Scientist: How does a binder grip a site where greasy phenylalanines sit among acidic and basic side chains? It has to cover the former while finding partners for the latter. Our target is a rhodanese domain protein from Verrucomicrobiota: MMGSLAGSFVALRRAAAQYGCMIRYAALFVLFALSTAPFASAADPAPAAAAATFAAPKNISVDDADKLLKSNPKIVVIDVRTTDEFKAGHIPGAKNIDFFSDDFAKQLGALDKSQTYLVHCAAGGRSGKACKLIEQQQLLPSVYHLNEGFKAWEKAGKPVEK

The starting design is a 92-residue helical minibinder: DPQAELNEALTDELEPYEAQVRAGESSPELLAGLEGLLARFRELRAEVRRRLYAGGDGDVDYDEMVRVMLLNQAVYENIQEAELFIAIARSQ

The predicted pose of the binder on its target:
């Protein structure tokens, strides 16, 4: 009996560790959505209602993104390029969260969920994967994807900050 | 899945060191064990990060890329834990 209990504890710890990041992020975002409700009750979670699937990030063209940012200055631009790429030029007011950072998923999950975000990289590769992560892990409920990236933004002559 | 097996092994190996460090132990044997473990975690991180870089702008399966991104986070957290345990042990 004692060896069985010890084996069960080790098995549970291994399972949690193996899926700890992925399970923790998924479970945290379900619980986070519930905890953002005023006076959330631990006694009666409504997982279907609290776990309502966020809409997938919506692809948006360069011209529409420019119009969107001009009309809605509270929208937060997330540039997932490297720090060096960002310093070389970025969309005015953008915040940099490097796709290759060790804690990339944690940084996205820590963003204010009441805000709308516009996510981009250089050409859409990294940001497409970031948007898939956002969707699968339910990190953020309101996201636009500038899928043509900063290269298209620059080529269109849109505003750039250094 | 080799990435899942490696992450599980790292987590299992940290557990006994945490208990010893929290109990106030600081022997050279404990520190050498922790430093050896940290070196293995850094090798794993290098492997996982090679896969991350290969898939960044590349044409790879999005679902697999999400798994690689989450594993990278887990490995990073284990490295931070090992570094913390070393720092605590050296302070004792």
């Amino acid at each position: 009996m004692m060896g069985s209990l010890a084996g069960s504890f080790v098995a549970l710890r291994r399972a949690a560790a193996q899926y700890g990041c992925m399970i923790r992020y998924a479970a945290l975002f379900v619980l986070f959505a519930l905890s953002t409700a005023p006076f959330a009750s631990a006694a009666d979670p409504a997982p279907a209602a609290a776990a309502a699937t966020f809409a997938a990030p919506k692809n948006i063209s360069v011209d529409d993104a420019d119009k969107l940012l001009k009309s809605n200055p509270k929208i937060v631009v997330i540039d997932v390029r490297t720090t060096d790429e960002f310093k070389a030029g970025h969309i005015p007011g953008a915040k940099n969260i490097d796709f290759f950072s060790d804690d990339f998923a944690k940084q996205l999950g820590a963003l204010d969920k009441s805000q709308t975000y516009l996510v981009h990289c250089a050409a859409g590769g990294r940001s497409g994967k970031a948007c898939k992560l956002i969707e699968q892990q339910q990190l953020l409920p309101s996201v636009y994807h500038l899928n043509e990236g900063f290269k298209a933004w620059e080529k269109a002559g849109k505003p750039v900050e250094k | 899945d080799p990435q899942a097996e490696l992450n599980e092994a790292l987590t299992d190996e940290l557990e006994p060191y945490e208990a010893q460090v929290r109990a106030g132990e600081s022997s050279p044997e404990l520190l050498a064990g922790l430093e050896g473990l940290l070196a293995r975690f850094r090798e794993l991180r290098a492997e996982v990060r090679r896969r991350l870089y290969a898939g960044g702008d590349g044409d790879v399966d999005y679902d697999e890329m999400v798994r690689v991104m989450l594993l990278n986070q887990a490995v990073y957290e284990n490295i931070q834990e090992a570094e913390l345990f070393i720092a605590i042990a050296r302070s004792q």

Colleague: All structures here are computed, and each change's effect is inferred from those predictions, not measured. Every mutant is compared with the template, the best design so far.

Scientist: What do Q73L and A74S do in the binder's helix 3?

Colleague: The modelled interface improves, and this becomes the template. Q73 only grazes target D102 through K106, whereas L73 rests against target M22, D103 and K106. S74 brushes target R13. The binder shifts, and its E77 engages target R13, Y25 and K106. Neither change can be credited alone.

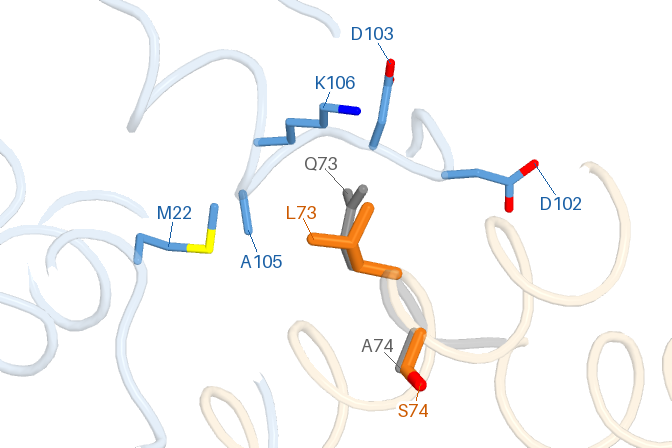
Q73L and A74S, with target M22, D103 and K106, showing old side chains in gray, new in orange and target residues in blue. Each close-up shows one of several predicted models, with close polar atoms joined by dashes; a bond that most other predictions lack is treated as absent in the text.

Scientist: And reversing one, with L73Q?

Colleague: That scores far below the template. Without the leucine against target M22, D103 and K106, no reliable placement emerges. S74 alone apparently cannot sustain the gain.

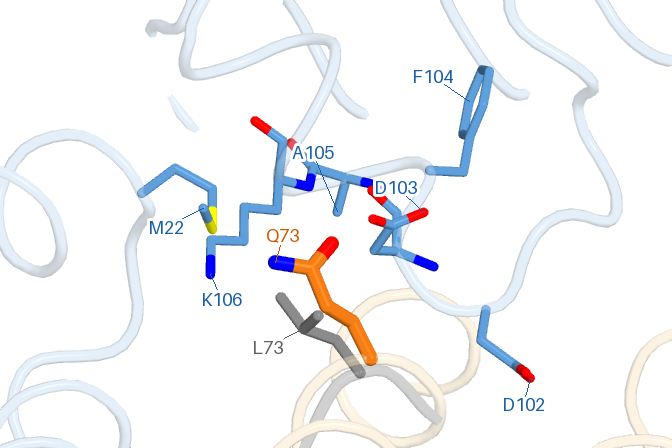
L73Q beside target M22, D103 and K106.

Scientist: What about Y76R, a turn further along?

Colleague: The modelled interface deteriorates sharply. Y76 lies against target D102 and D103. Arginine might seem suited to those acids, but it leaves the docking uncertain, suggesting the ring's packing matters.

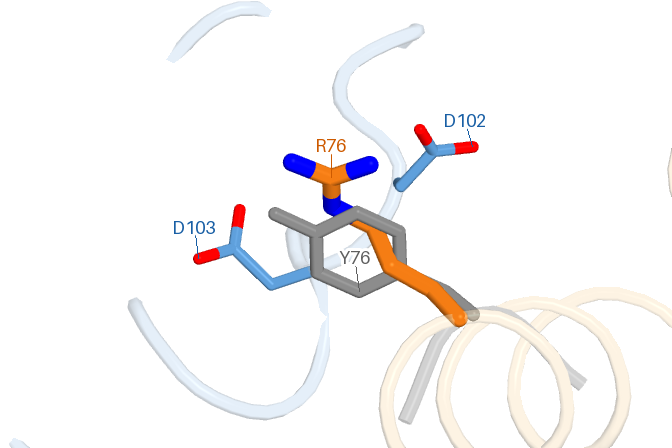
Y76R beside target D102 and D103.

Scientist: E81H, in the same helix?

Colleague: It scores about level, so E81 stays. Both side chains touch target F9 and V10, and a hydrogen bond and packing replace the salt bridge to target R13, perhaps an even trade.

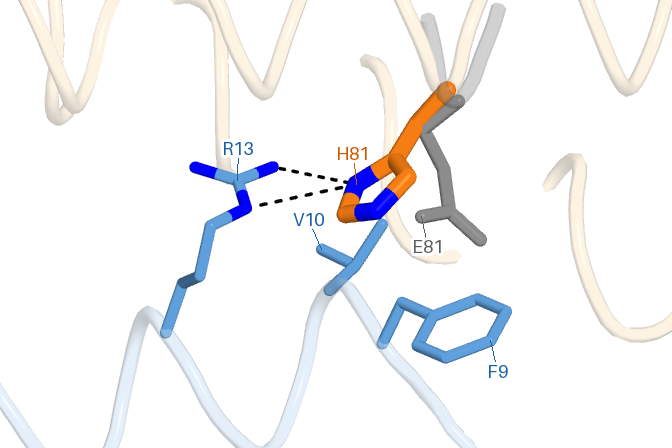
E81H with target F9, V10 and R13.

Scientist: Suppose L73Q comes with L10N in helix 1 and S91R in helix 3.

Colleague: This mutant scores above the template, and all three changes carry forward. Q73 meets target D103, A105 and K106, hydrogen-bonding to the K106 backbone. The binder repositions, losing some contacts while its L52 reaches target F99 and its G56 bonds to the backbone of target R126. Positions 10 and 91 make no lasting contact before or after, so contacts don't explain why glutamine now fares differently.

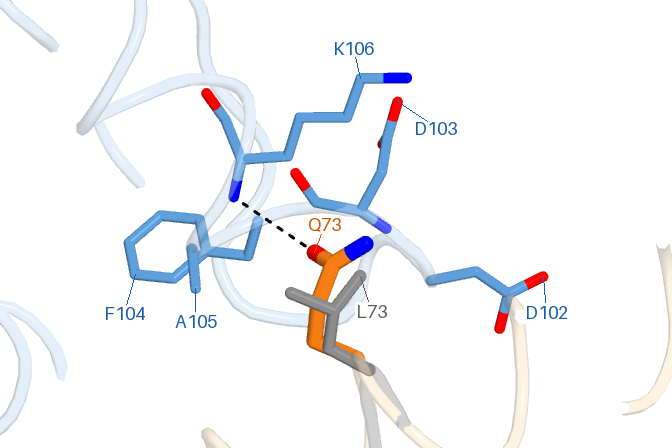
L73Q with target D103, A105 and K106.

Scientist: What happens with R45Q in helix 2?

Colleague: It scores far below the template. R45 forms a salt bridge with target D102, and neutral glutamine yields no dependable pose. That charge pair is probably an anchor.

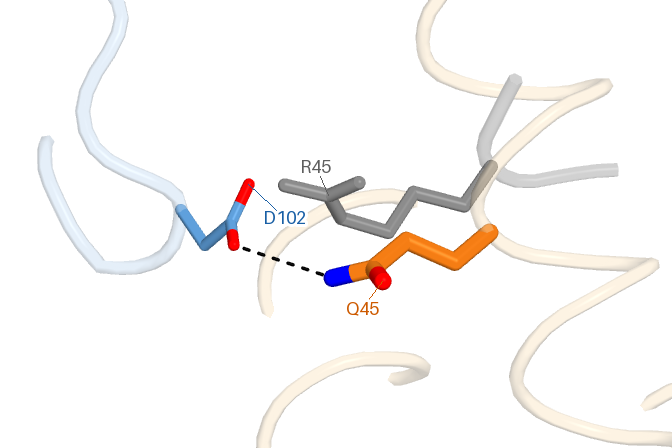
R45Q beside target D102.

Scientist: D63H, L84R and F85V, all in helix 3?

Colleague: The modelled interface holds steady, and the template stays. Position 63 swaps a salt bridge with target K132 for a hydrogen bond to target Q136. Position 85 loses a faint touch on target F9, while 84 remains uninvolved. The binder shifts and sheds a few other contacts without evident cost.

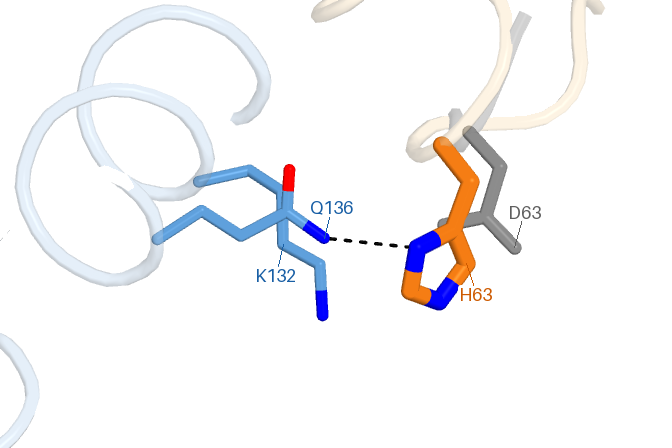
D63H with target K132 and Q136.

Scientist: How about V21Y in helix 1, R49S in helix 2 and D57S in the following loop?

Colleague: The modelled interface deteriorates badly, with no trustworthy placement. R49 pairs with target D102 and bonds to the backbone of target F100, while D57 holds target R126 by both charge and backbone. Short, neutral serines probably cannot substitute, though V21Y, at a position without stable contact, may contribute.

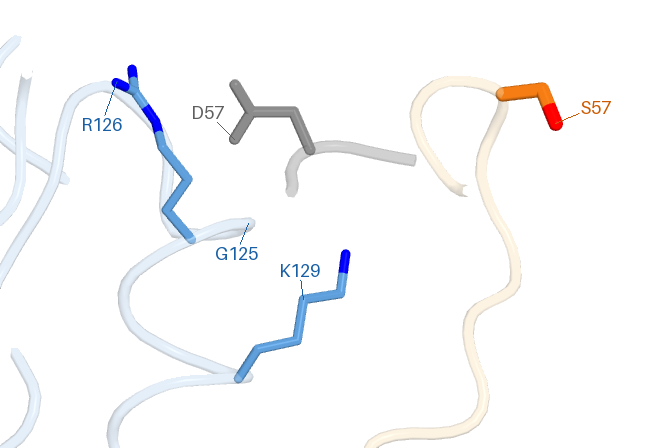
D57S with target G125, R126 and K129.

Scientist: L52K in helix 2 with L70F in helix 3?

Colleague: Together they score far below the template, and the docking is unresolved. L52 covers target F99 and F100, and L70 fits against target L133 and Q137. A charge on the aromatic patch, a bulkier ring at 70, or both could be responsible.

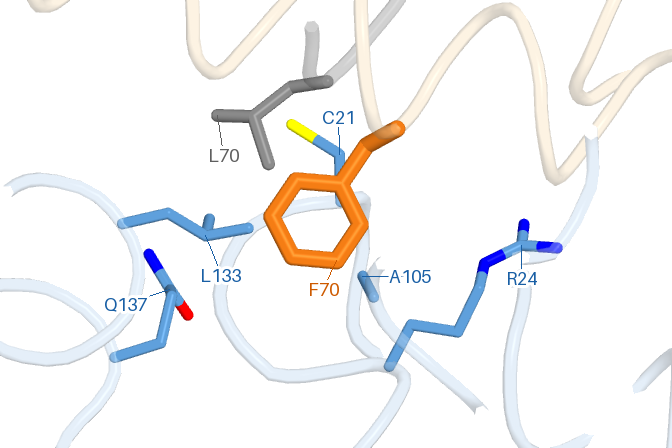
L70F with target A105, L133 and Q137.

Scientist: And Y53E with Y62D, in those same helices?

Colleague: They score about even with the template and aren't kept. E53 still leans on target F100. D62 retains target K132 but loses target G128 and K129 as the binder shifts. Neither ring seems essential.

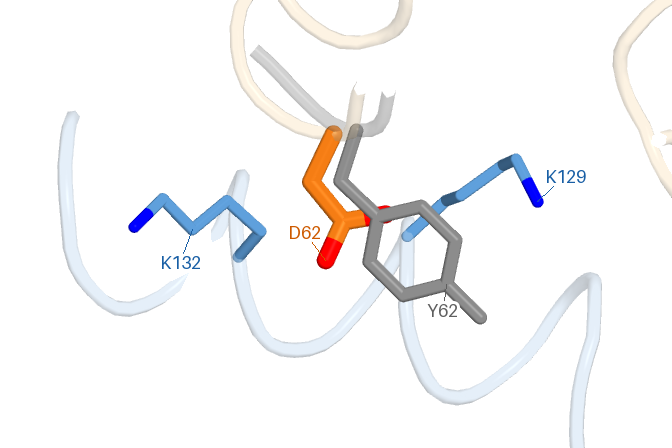
Y62D with target K129 and K132.

Scientist: What of M69F and E81D in helix 3?

Colleague: The modelled interface deteriorates greatly, leaving no clear pose. M69 nestles among target F99, F104, K129 and L133, where a rigid ring may fit less well than flexible methionine. Shortening E81 could also disturb its salt bridge with target R13.

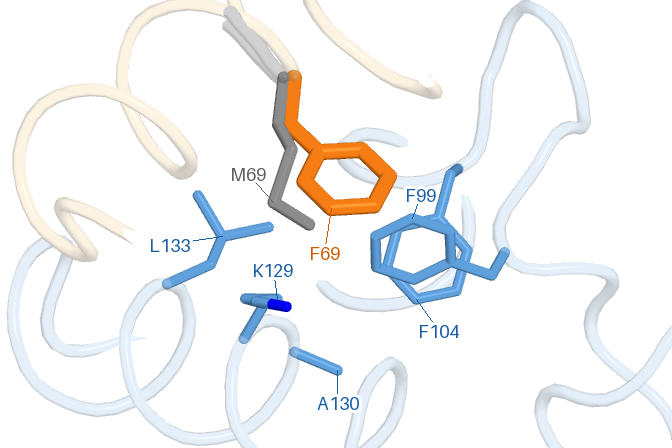
M69F among target F99, F104, K129 and L133.

Scientist: How does E81H fare on the current template?

Colleague: Again it scores level and isn't adopted. This time the salt bridge to target R13 goes without any lasting replacement, so it looks dispensable.

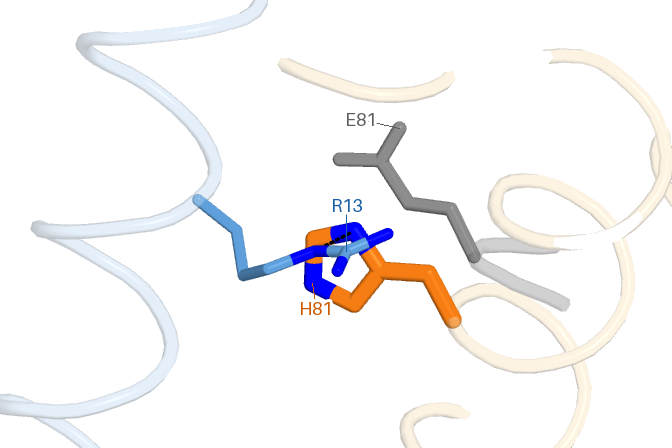
E81H with target R13.

Scientist: G56A, at the end of helix 2?

Colleague: The modelled interface improves, giving a new template. Alanine keeps glycine's backbone hydrogen bonds to target R126 and K129 and adds packing against target F99, F100 and R126. Its methyl group plausibly fills a gap by the rings, outweighing some lost packing at binder Q73 and Y76.

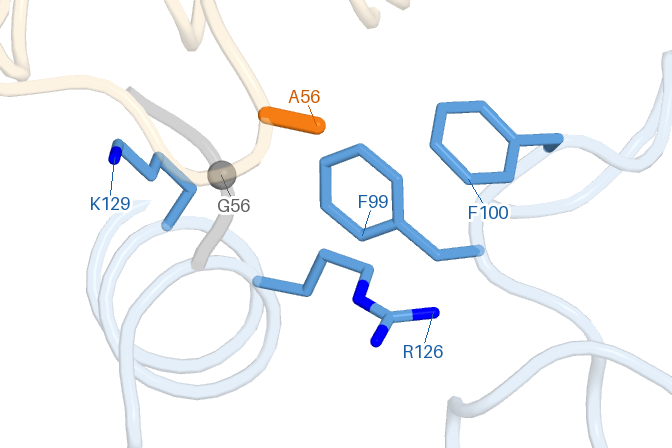
G56A among target F99, F100, R126 and K129.

Scientist: L14Q in helix 1, plus Y62W and E77L in helix 3?

Colleague: That mutant scores below the template. W62 meets target G128, K129 and K132 just as tyrosine does. Position 14 loses a glancing contact with target R14, and 77 gains one with target A16. The binder shifts, parting its M65 from target F99 and its N72 from target S101, but the contacts offer no clear cause.

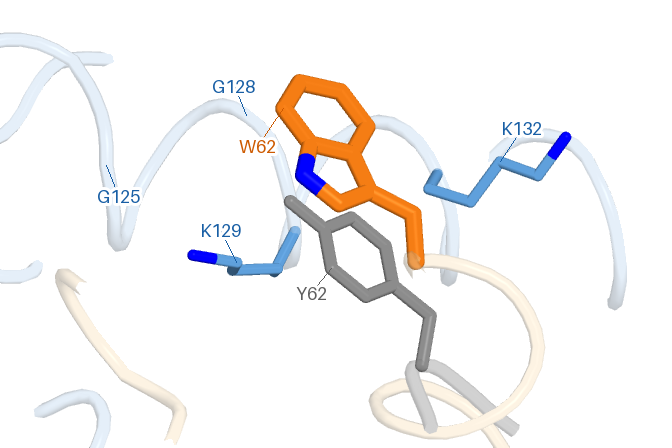
Y62W with target G128, K129 and K132.

Scientist: E18R in helix 1 with Y53F in helix 2?

Colleague: The result is essentially a tie, so the template stands. Position 18 gives up fleeting contacts with target F9, V10 and R13. F53 still sits against target F100, suggesting the tyrosine hydroxyl adds little.

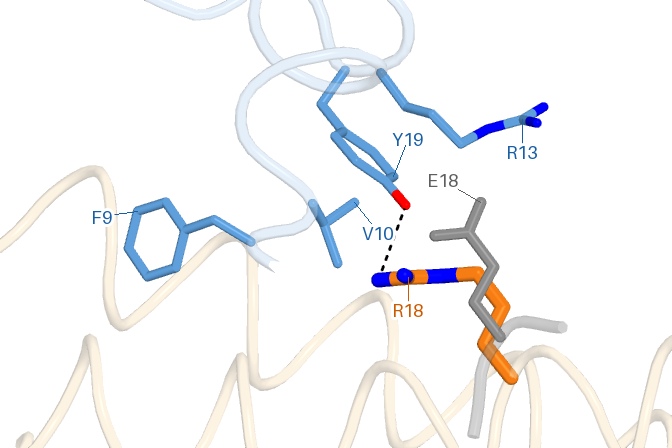
E18R with target F9, V10 and R13.

Scientist: And P16A, within helix 1?

Colleague: It scores above the template and is kept. Neither residue steadily touches the target, but the pose shifts. Binder E8 and T11 now engage target R14, and binder L14 meets target V10, although the M65 contact with target F99 and the N72 bond to target S101 disappear. Proline disrupts helices, so alanine may help this one lie against the target.

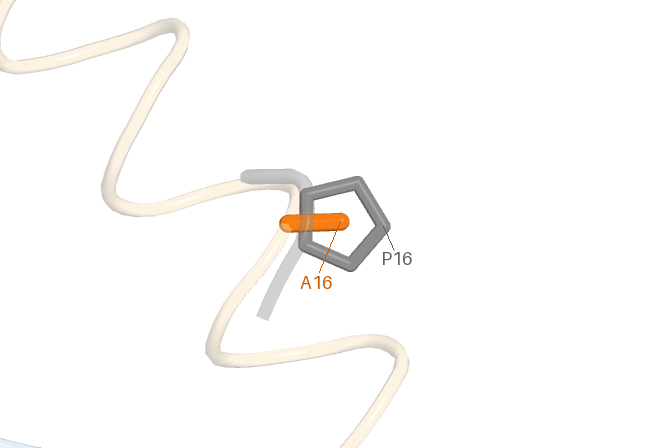
P16A in the binder, with no target residue near enough to draw.

Scientist: Which design comes out best overall?

Colleague: That P16A mutant, which also carries L10N, G56A, A74S and S91R. It scores far above the start, and its interface is confidently predicted: DPQAELNEANTDELEAYEAQVRAGESSPELLAGLEGLLARFRELRAEVRRRLYAGADGDVDYDEMVRVMLLNQSVYENIQEAELFIAIARRQ

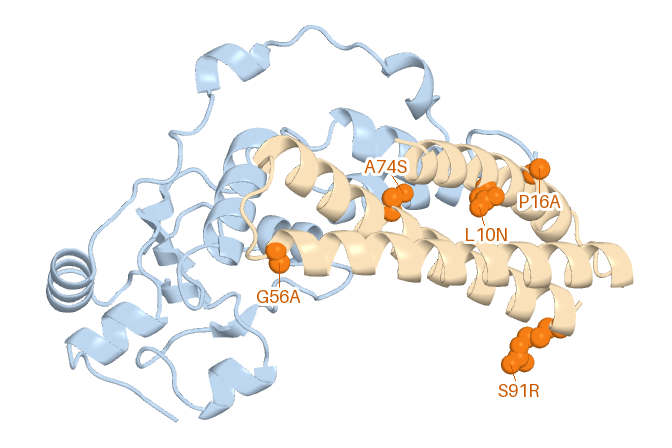
The final complex, with the target pale blue, the binder pale orange and side chains that differ from the start as orange spheres.

Scientist: So what does this target want from a binder?

Colleague: The predictions favor a hydrophobic center bordered by matched charges. Binder L52, A56, M69 and L70 cover the patch formed by target F99, F100, F104 and L133. Binder R45 and R49 pair with target D102, and binder D57 with target R126. Single changes support arginine at 45, alanine at 56, tyrosine over arginine at 76, and alanine over proline at 16, in a helix whose acidic residues face target R14. Evidence for 49, 52, 57, 69 and 70 comes only from combined changes.

Binder positions 53, 62, 63 and 81 look more tolerant, and the preference at 73 depends on the surrounding sequence. The predictions argue against removing the charges facing target D102 and, less directly, against losing the loop's aspartate or putting charge or bulkier rings into the hydrophobic center.